The target is a bacterial peptidase A2 domain-containing protein.

Target sequence: MGTFFQTIEIAASLSGPFEAIEVLVDTGASYTWIPSPALSRLDTVPLFREQFILADGSIIEREATQIVVRLKDRSLFTICIYGDEGSMPLLGAVTLEEFGLGVDPINKRLIRVPLYLV

Starting nanobody, numbered sequentially along the chain: DVQLVESGGGLVHPGGSLRLSCAASGRTSSIYAMGWFRQAPGKDREFVAAISLLAGSTYYADSVQGRFTISRDNDKNSVYLQMNSLKPEDTAVYYCAAKKEYLINWGAEEFDYWGRGTQVTVSS

Predicted complex (target, then binder):
Amino acid sequence: MGTFFQTIEIAASLSGPFEAIEVLVDTGASYTWIPSPALSRLDTVPLFREQFILADGSIIEREATQIVVRLKDRSLFTICIYGDEGSMPLLGAVTLEEFGLGVDPINKRLIRVPLYLV
Amino acid sequence: DVQLVESGGGLVHPGGSLRLSCAASGRTSSIYAMGWFRQAPGKDREFVAAISLLAGSTYYADSVQGRFTISRDNDKNSVYLQMNSLKPEDTAVYYCAAKKEYLINWGAEEFDYWGRGTQVTVSS
């Protein structure tokens, strides 16, 4: 899977205010992760907690919320995990699928992905 | 803590060039971006340029777009401002600044660390 940085805009609501942030596009992550200090600047509120199994089999728990992501002229709600301070902001696979986007690993960019109807 | 040291300021004729340098030292691993502000006498400090140490993206004030170029050393925590086609209006003290916050907002209040500044004078 290609990894590269993408600028997106994020907000707590559809009406904004929106703030720009650079995120690592990471299809190995299910959910989008944003460092907690950045989410606090947006006045998001935690909605639930989620458990994650790390590569070593240990379990961590993180707070989660919904944020609005603005990308490619769309604004959509997506699940977002509160990441640790200093952690890498990640744009996850669920968010990409919600936007109908895939990764072009050669050109390191997001592309529209048509869905097959069978 | 993080310390920022500027160098490269000086006197230059209009149309000339200068290259500013800023070296960051200390606990630099948490810095998201570095950039330059300037302050002319009697004016507010204004944003000039910034570079993300995460993605390498560059950002410029409209007044310097196309004339100034910000760049960085890989993994050396240094940034540079190449200033070309200098005008008398570019005369100011130039400050290196660094921020920890990931959000792309270049207001001076968003920057956590500041250098002492270096004078750039463009005189006819």

All structures and binding effects described here are computational predictions, with no experimental measurement behind them.

The first design carries Y32F in the binder's CDR1, where the tyrosine rests against the target's E22 and forms a hydrogen bond with it. The edit makes for a worse predicted binder, and the starting sequence remains the template, the best design so far. The variant cannot be placed reliably on the target. Phenylalanine lacks only the hydroxyl, so that group probably matters in this sequence, though it need not matter in every background.

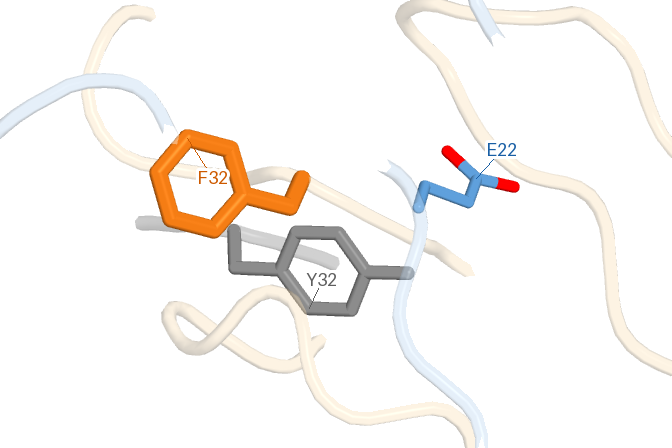
Y32F beside the target's E22, with the old side chain in gray, the new one in orange and target residues in blue. Throughout, dashed lines are the polar contacts of just the one model drawn; the text goes by what most predictions agree on, which may be fewer bonds.

The next design combines Y32W with I104L in CDR3. Besides the Y32 contact with the target's E22, this involves I104, which lies along the target's A20, I21 and E22 and makes a backbone-to-backbone hydrogen bond with A20. Once both edits are introduced, the modelled interaction strengthens, and the pair enters the template. W32 leaves E22 for the target's G86 and P89, L104 keeps the isoleucine's contacts, and the binder's N105 gains a hydrogen bond to the target's E19. Either the relocated ring or a better-seated CDR3 could be responsible.

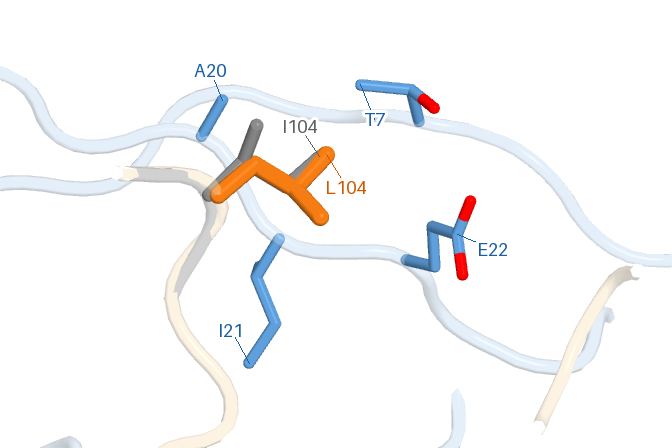
I104L with the target's T7, A20, I21 and E22.

S52F replaces a CDR2 serine that is hydrogen-bonded to the target's E22. Predicted affinity turns out far lower, and the edit is dropped. No dependable arrangement of the complex emerges. The binder's S52, S57 and Y59 all direct hydroxyls at the same carboxylate, and a phenyl ring probably crowds this cluster while offering no hydrogen bond of its own.

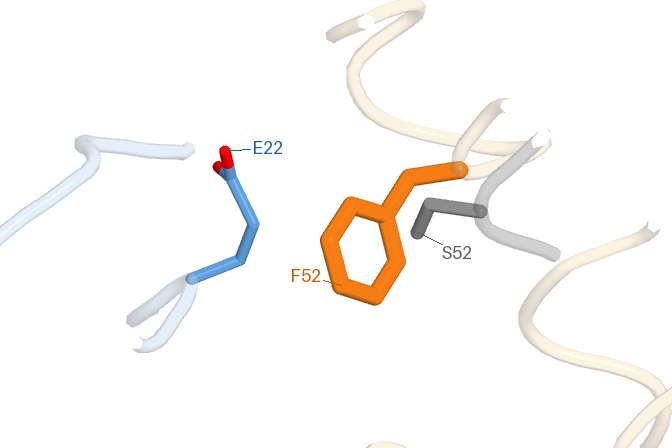
S52F beside the target's E22.

N105K alters the CDR3 asparagine that now forms a hydrogen bond with the target's E19. Compared with the template, the design is computed to bind better, and K105 is carried forward. The lysine lies against E19 and forms a salt bridge with it. It also comes close to the target's positively charged R41, but pairing with the glutamate appears to outweigh that repulsion.

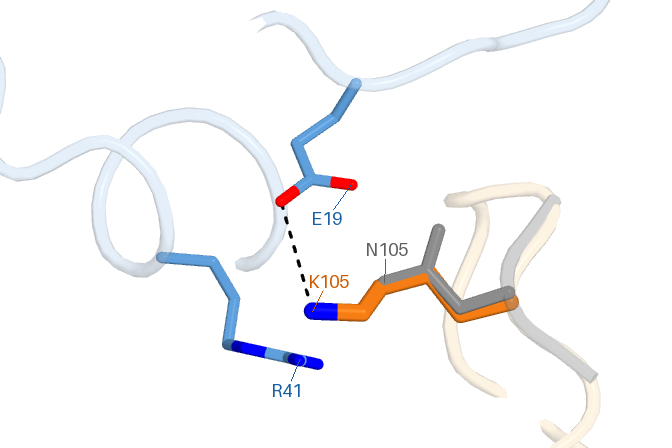
N105K with the target's E19 and R41.

Y102F and L103F change neighbouring CDR3 residues. Y102 sits against the target's I21, P35, G86 and P89, with hydrogen bonds to the backbone of G86 and S87, while L103 meets the target's E19, I21, A38 and R41. For this variant, predicted affinity holds about steady, and the template is retained. F102 gives up the hydrogen bonds and shifts toward A38, and F103 extends to the target's L42. The binder's W32 and L54 also pick up contact with P89. A loss at one position may be masking a gain at the other.

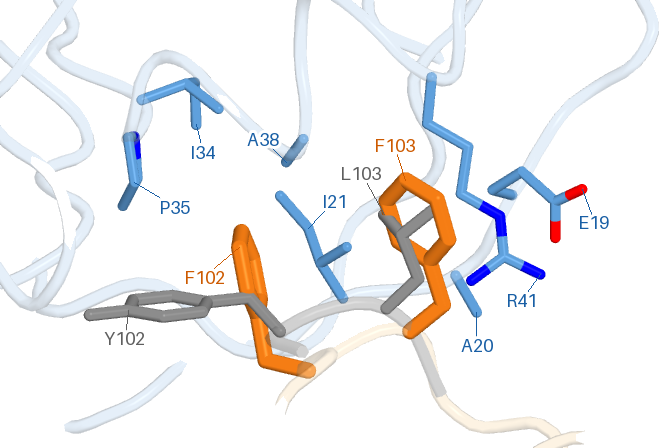
Y102F and L103F with the target's E19, I21, P35, A38 and R41.

Consider Y102F alone, at the tyrosine that bonds to the target's G86 and S87 backbone. It hurts predicted binding and is not kept. The ring now touches the target's I21, E22 and P89, and the binder's L103 loses contact with the target's E19. New contacts elsewhere, including a hydrogen bond from the binder's E101 to the target's A38 backbone, do not make up the difference. The hydroxyl probably anchors the ring to the target loop. Since the preceding design differs only by L103F, that edit appears to have offset the loss.

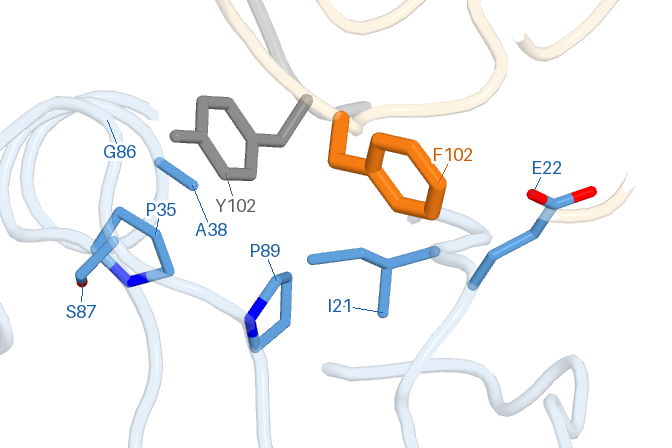
Y102F with the target's I21, E22, P35, G86, S87 and P89.

Another design pairs Y102F with S57G, changing both that tyrosine and a CDR2 serine hydrogen-bonded to the target's E22. Together they make for a far worse predicted binder, and neither is adopted. G57 only grazes E22, and F102 keeps the ring contacts without the hydrogen bonds, although the binder's K100 gains a salt bridge to the target's E85. The decline exceeds that of Y102F alone, which suggests a real cost to S57G, through the missing hydroxyl or the added flexibility of glycine.

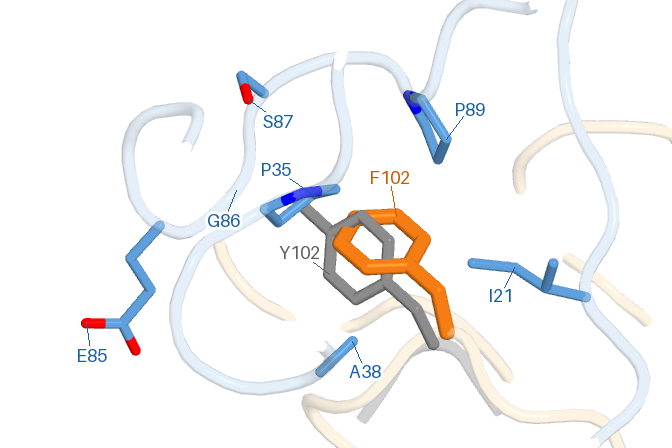
Y102F with the target's I21, P35, E85, G86, S87 and P89.

W32F and L103F come next. In the current template W32 has no persistent partner on the target, while L103 touches the target's E19, I21, A38 and R41. With these edits in place, the computed interaction strengthens, and both join the template. F32 settles against the target's E22, and F103 adds the target's I10 and L42 to the leucine's contacts. The binder's L54 gains contact with the target's P89, while its L104 loses I21.

Fuller coverage of a hydrophobic patch by F103 is a plausible reason, in line with its earlier showing beside F102, but the share due to W32F is not isolated. Phenylalanine at 32, unfavorable in the starting sequence, is evidently acceptable with this altered CDR3.

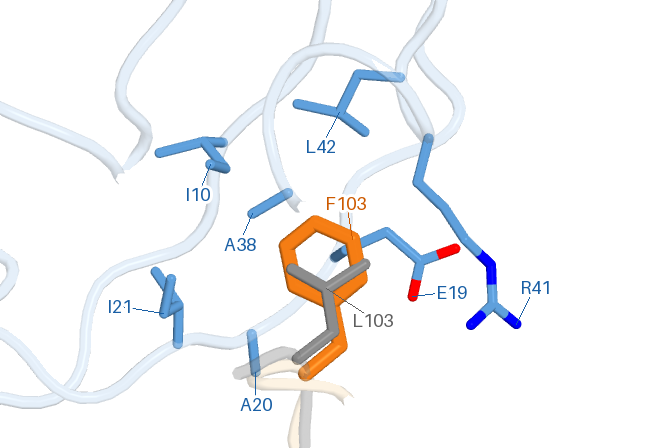
L103F with the target's I10, E19, I21, A38, R41 and L42.

A55S is then combined with Y102F. The CDR2 alanine touches the target's F5 and E22, and Y102 now lies against the target's I21, P35 and P89 with a hydrogen bond to the G86 backbone. Modelled affinity turns out lower, so the template stands. S55 gains a hydrogen bond to E22, but F102 loses the one to G86. The binder's L54 also slips from the target's P89, and its E101 no longer rests against the target's R41. The missing tyrosine hydroxyl may be explanation enough, and the serine's own effect is unknown.

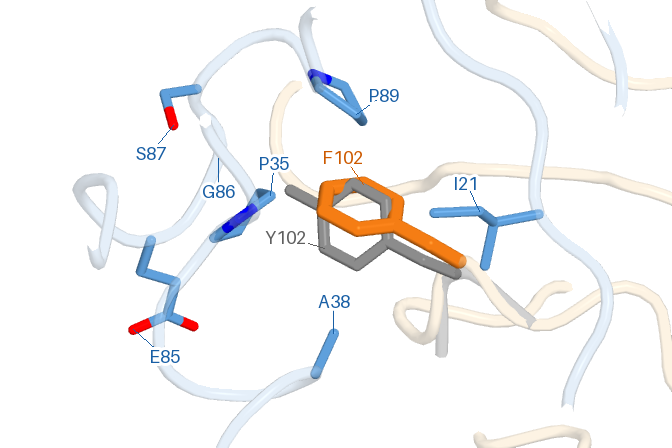
Y102F with the target's I21, P35, G86, S87 and P89.

S52Y and F103L change the serine bonded to the target's E22 and the ring that spans the target's I10, E19, I21, A38, R41 and L42. Against the template, the prediction is far worse, and the pair is discarded. The complex has no well-defined geometry. Leucine at 103 was compatible with earlier templates, so suspicion falls mainly on Y52. As with phenylalanine there, the ring is probably too large, even with a hydroxyl at its tip.

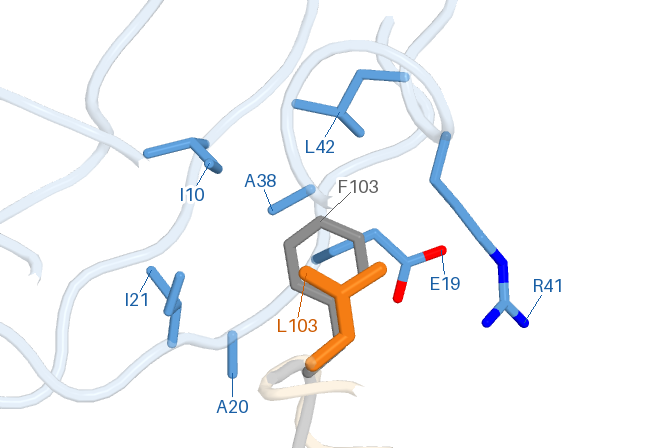
F103L, laid onto the earlier design's pose, with the target's I10, I21, A38, R41 and L42.

Y59M and Y102H replace the binder's tyrosines that form hydrogen bonds with the target's E22 and G86, respectively. Predicted affinity declines sharply, and the template is unchanged. The binder's position on the target becomes uncertain. Methionine cannot stand in for a hydroxyl, and histidine is shorter and more polar than tyrosine, so both sites may suffer, in proportions this design cannot reveal.

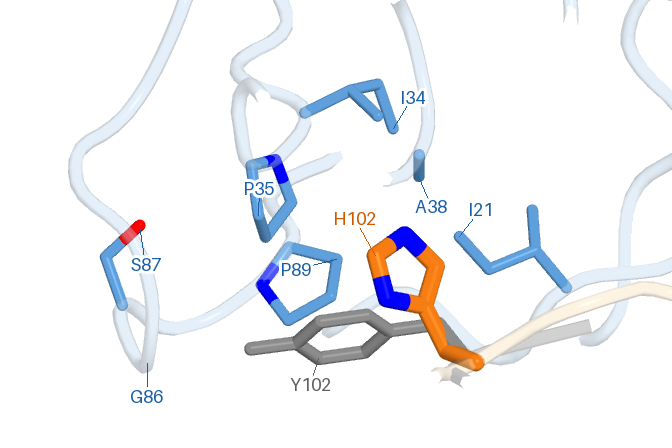
Y102H, laid onto the earlier design's pose, with the target's I21, P35, G86, S87 and P89.

Take L54F and S57T, both in CDR2. L54 lies against the target's F5, M88 and P89, and S57 bonds to the target's E22. The edits leave predicted binding about the same and are not carried forward. F54 meets the same residues as leucine and T57 preserves the hydrogen bond, while the binder's A55 loses contact with E22. Each replacement keeps the essential chemistry, a hydrophobic surface or a small hydroxyl side chain, which probably explains the tolerance.

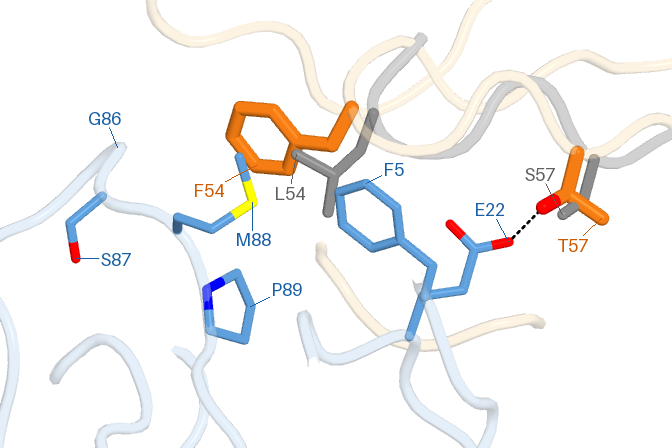
L54F and S57T with the target's F5, E22, M88 and P89.

E110L replaces a CDR3 glutamate that forms a salt bridge with the target's R41. It makes for an essentially unchanged binder in the prediction, and the template keeps E110. The leucine makes only glancing contact with R41. The salt bridge seems dispensable, perhaps because the binder's E101 also pairs with that arginine.

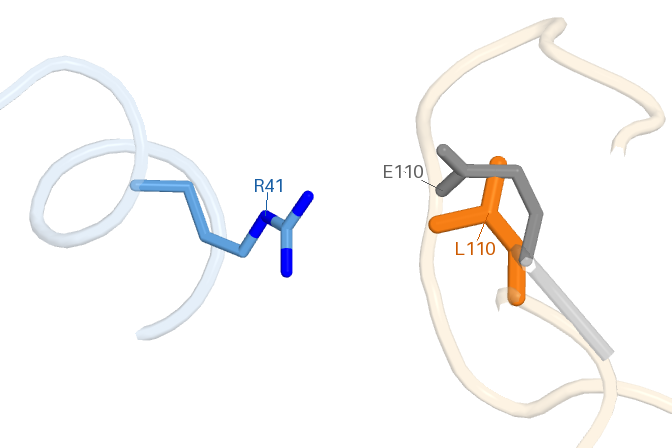
E110L beside the target's R41.

E101I and K105D act on other charged residues of CDR3. E101 lies against the target's R41 in a salt bridge, and K105 does the same with the target's E19. Once the edits are made, the modelled interaction weakens, and both are set aside. I101 scarcely reaches R41, D105 finds no lasting partner, and the binder's A55 loses contact with the target's E22. An aspartate near E19 is probably repelled, which fits the earlier benefit of lysine, although the loss of E101 may also contribute.

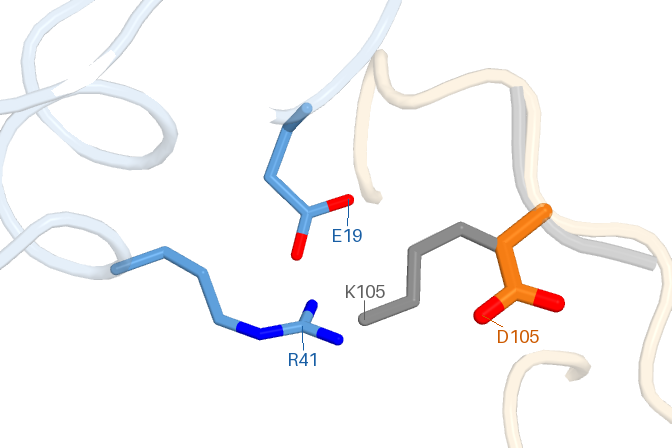
K105D with the target's E19 and R41.

A55P and S57R return to CDR2, where A55 touches the target's F5 and E22, and S57 bonds to E22. Predicted affinity turns out far lower, and the template is kept. R57 does form a salt bridge with E22 and a hydrogen bond to the F5 backbone, and P55 still meets F5. However, the binder's S52 loses its bond to E22, its L54 leaves the target's M88 and P89, and its Y102 gains contacts with E22 and M88. The long arginine, the rigid proline or both appear to disturb the fit by more than a salt bridge can repay.

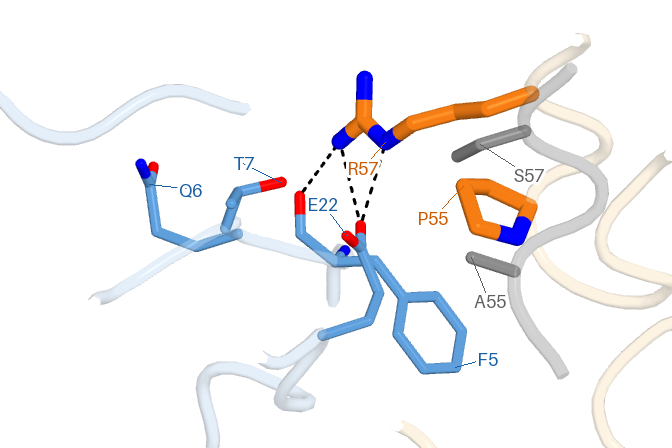
A55P and S57R with the target's F5, Q6, T7 and E22.

S57R is also tried with F103R, replacing the serine at the target's E22 and the ring on the patch around the target's I10, I21 and L42. Relative to the template, the design is computed to be far worse and is dropped. No credible binding geometry is found. R103 would bring a charge onto a largely hydrophobic surface beside the target's R41, and R57 may crowd the E22 site. Either could cause the decline.

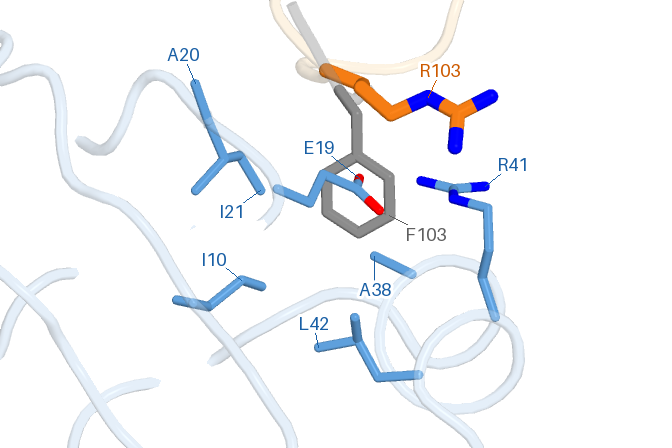
F103R with the target's I10, E19, I21, A38, R41 and L42.

S52I and Y59R change binder residues that each offer a hydroxyl to the target's E22. Predicted affinity falls steeply, and the template stays as it is. I52 touches E22 without a hydrogen bond, and R59, despite its complementary charge, holds no consistent contact. The binder's L54 loses the target's F5 and P89, and its A55 loses E22, while CDR3 gains contacts with the target's I21, P37 and A38. The site seems to depend on well-placed hydroxyls more than on nearby positive charge.

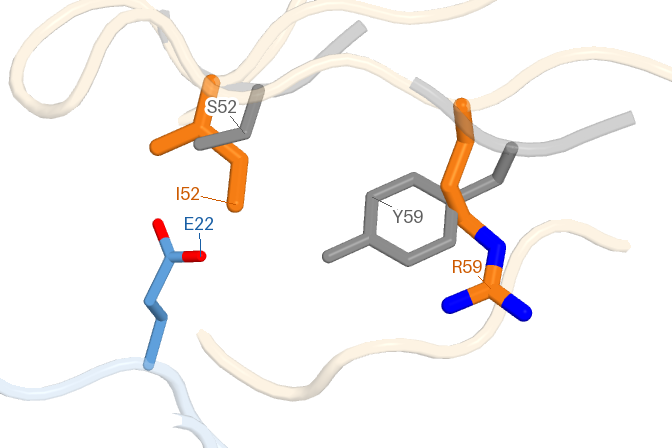
S52I and Y59R with the target's E22.

The best design overall is the template established by W32F and L103F. It differs from the start by Y32F, L103F, I104L and N105K, is predicted to bind far better, and has a confidently modelled interface.

Final sequence: DVQLVESGGGLVHPGGSLRLSCAASGRTSSIFAMGWFRQAPGKDREFVAAISLLAGSTYYADSVQGRFTISRDNDKNSVYLQMNSLKPEDTAVYYCAAKKEYFLKWGAEEFDYWGRGTQVTVSS

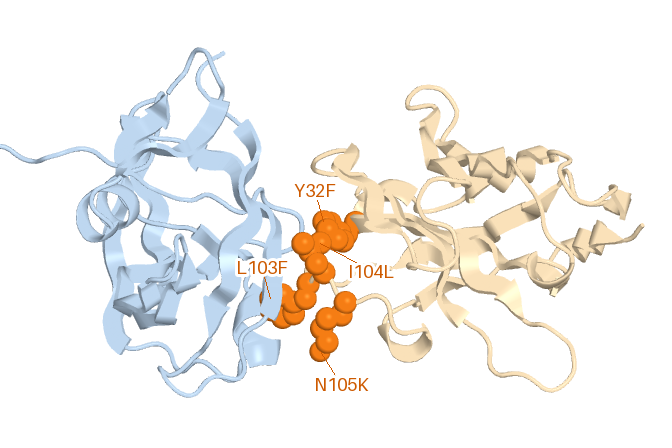
The whole final complex, with the target in pale blue, the binder in pale orange and the side chains that differ from the start as orange spheres.

The predictions favor a binder that surrounds the target's E22 with hydroxyls from S52, S57 and Y59. Position 52 appears to need a small polar side chain, and threonine seems acceptable at 57. Beside them, a hydrophobic residue at 54, leucine or phenylalanine, covers the target's F5, M88 and P89. The value of phenylalanine at 32 depends on the rest of the binder.

In CDR3, the predictions favor tyrosine at 102, with its ring on the target's I21, P35 and P89 and a hydrogen bond to the G86 backbone. Phenylalanine at 103 suits the patch formed by the target's I10, I21, A38 and L42. An aliphatic residue at 104 sits where the binder's backbone pairs with the target's A20, and lysine at 105 complements the target's E19. The binder's E101 and E110 both pair with the target's R41, though E110 can be spared.

The predictions argue against bulky residues at 52 and against losing the hydroxyl at 102, and the loss of the hydroxyl at 57 also looks costly. On the less direct evidence of paired edits, they also disfavor replacing Y59, placing arginine at 57 or 103, and putting an acidic residue at 105.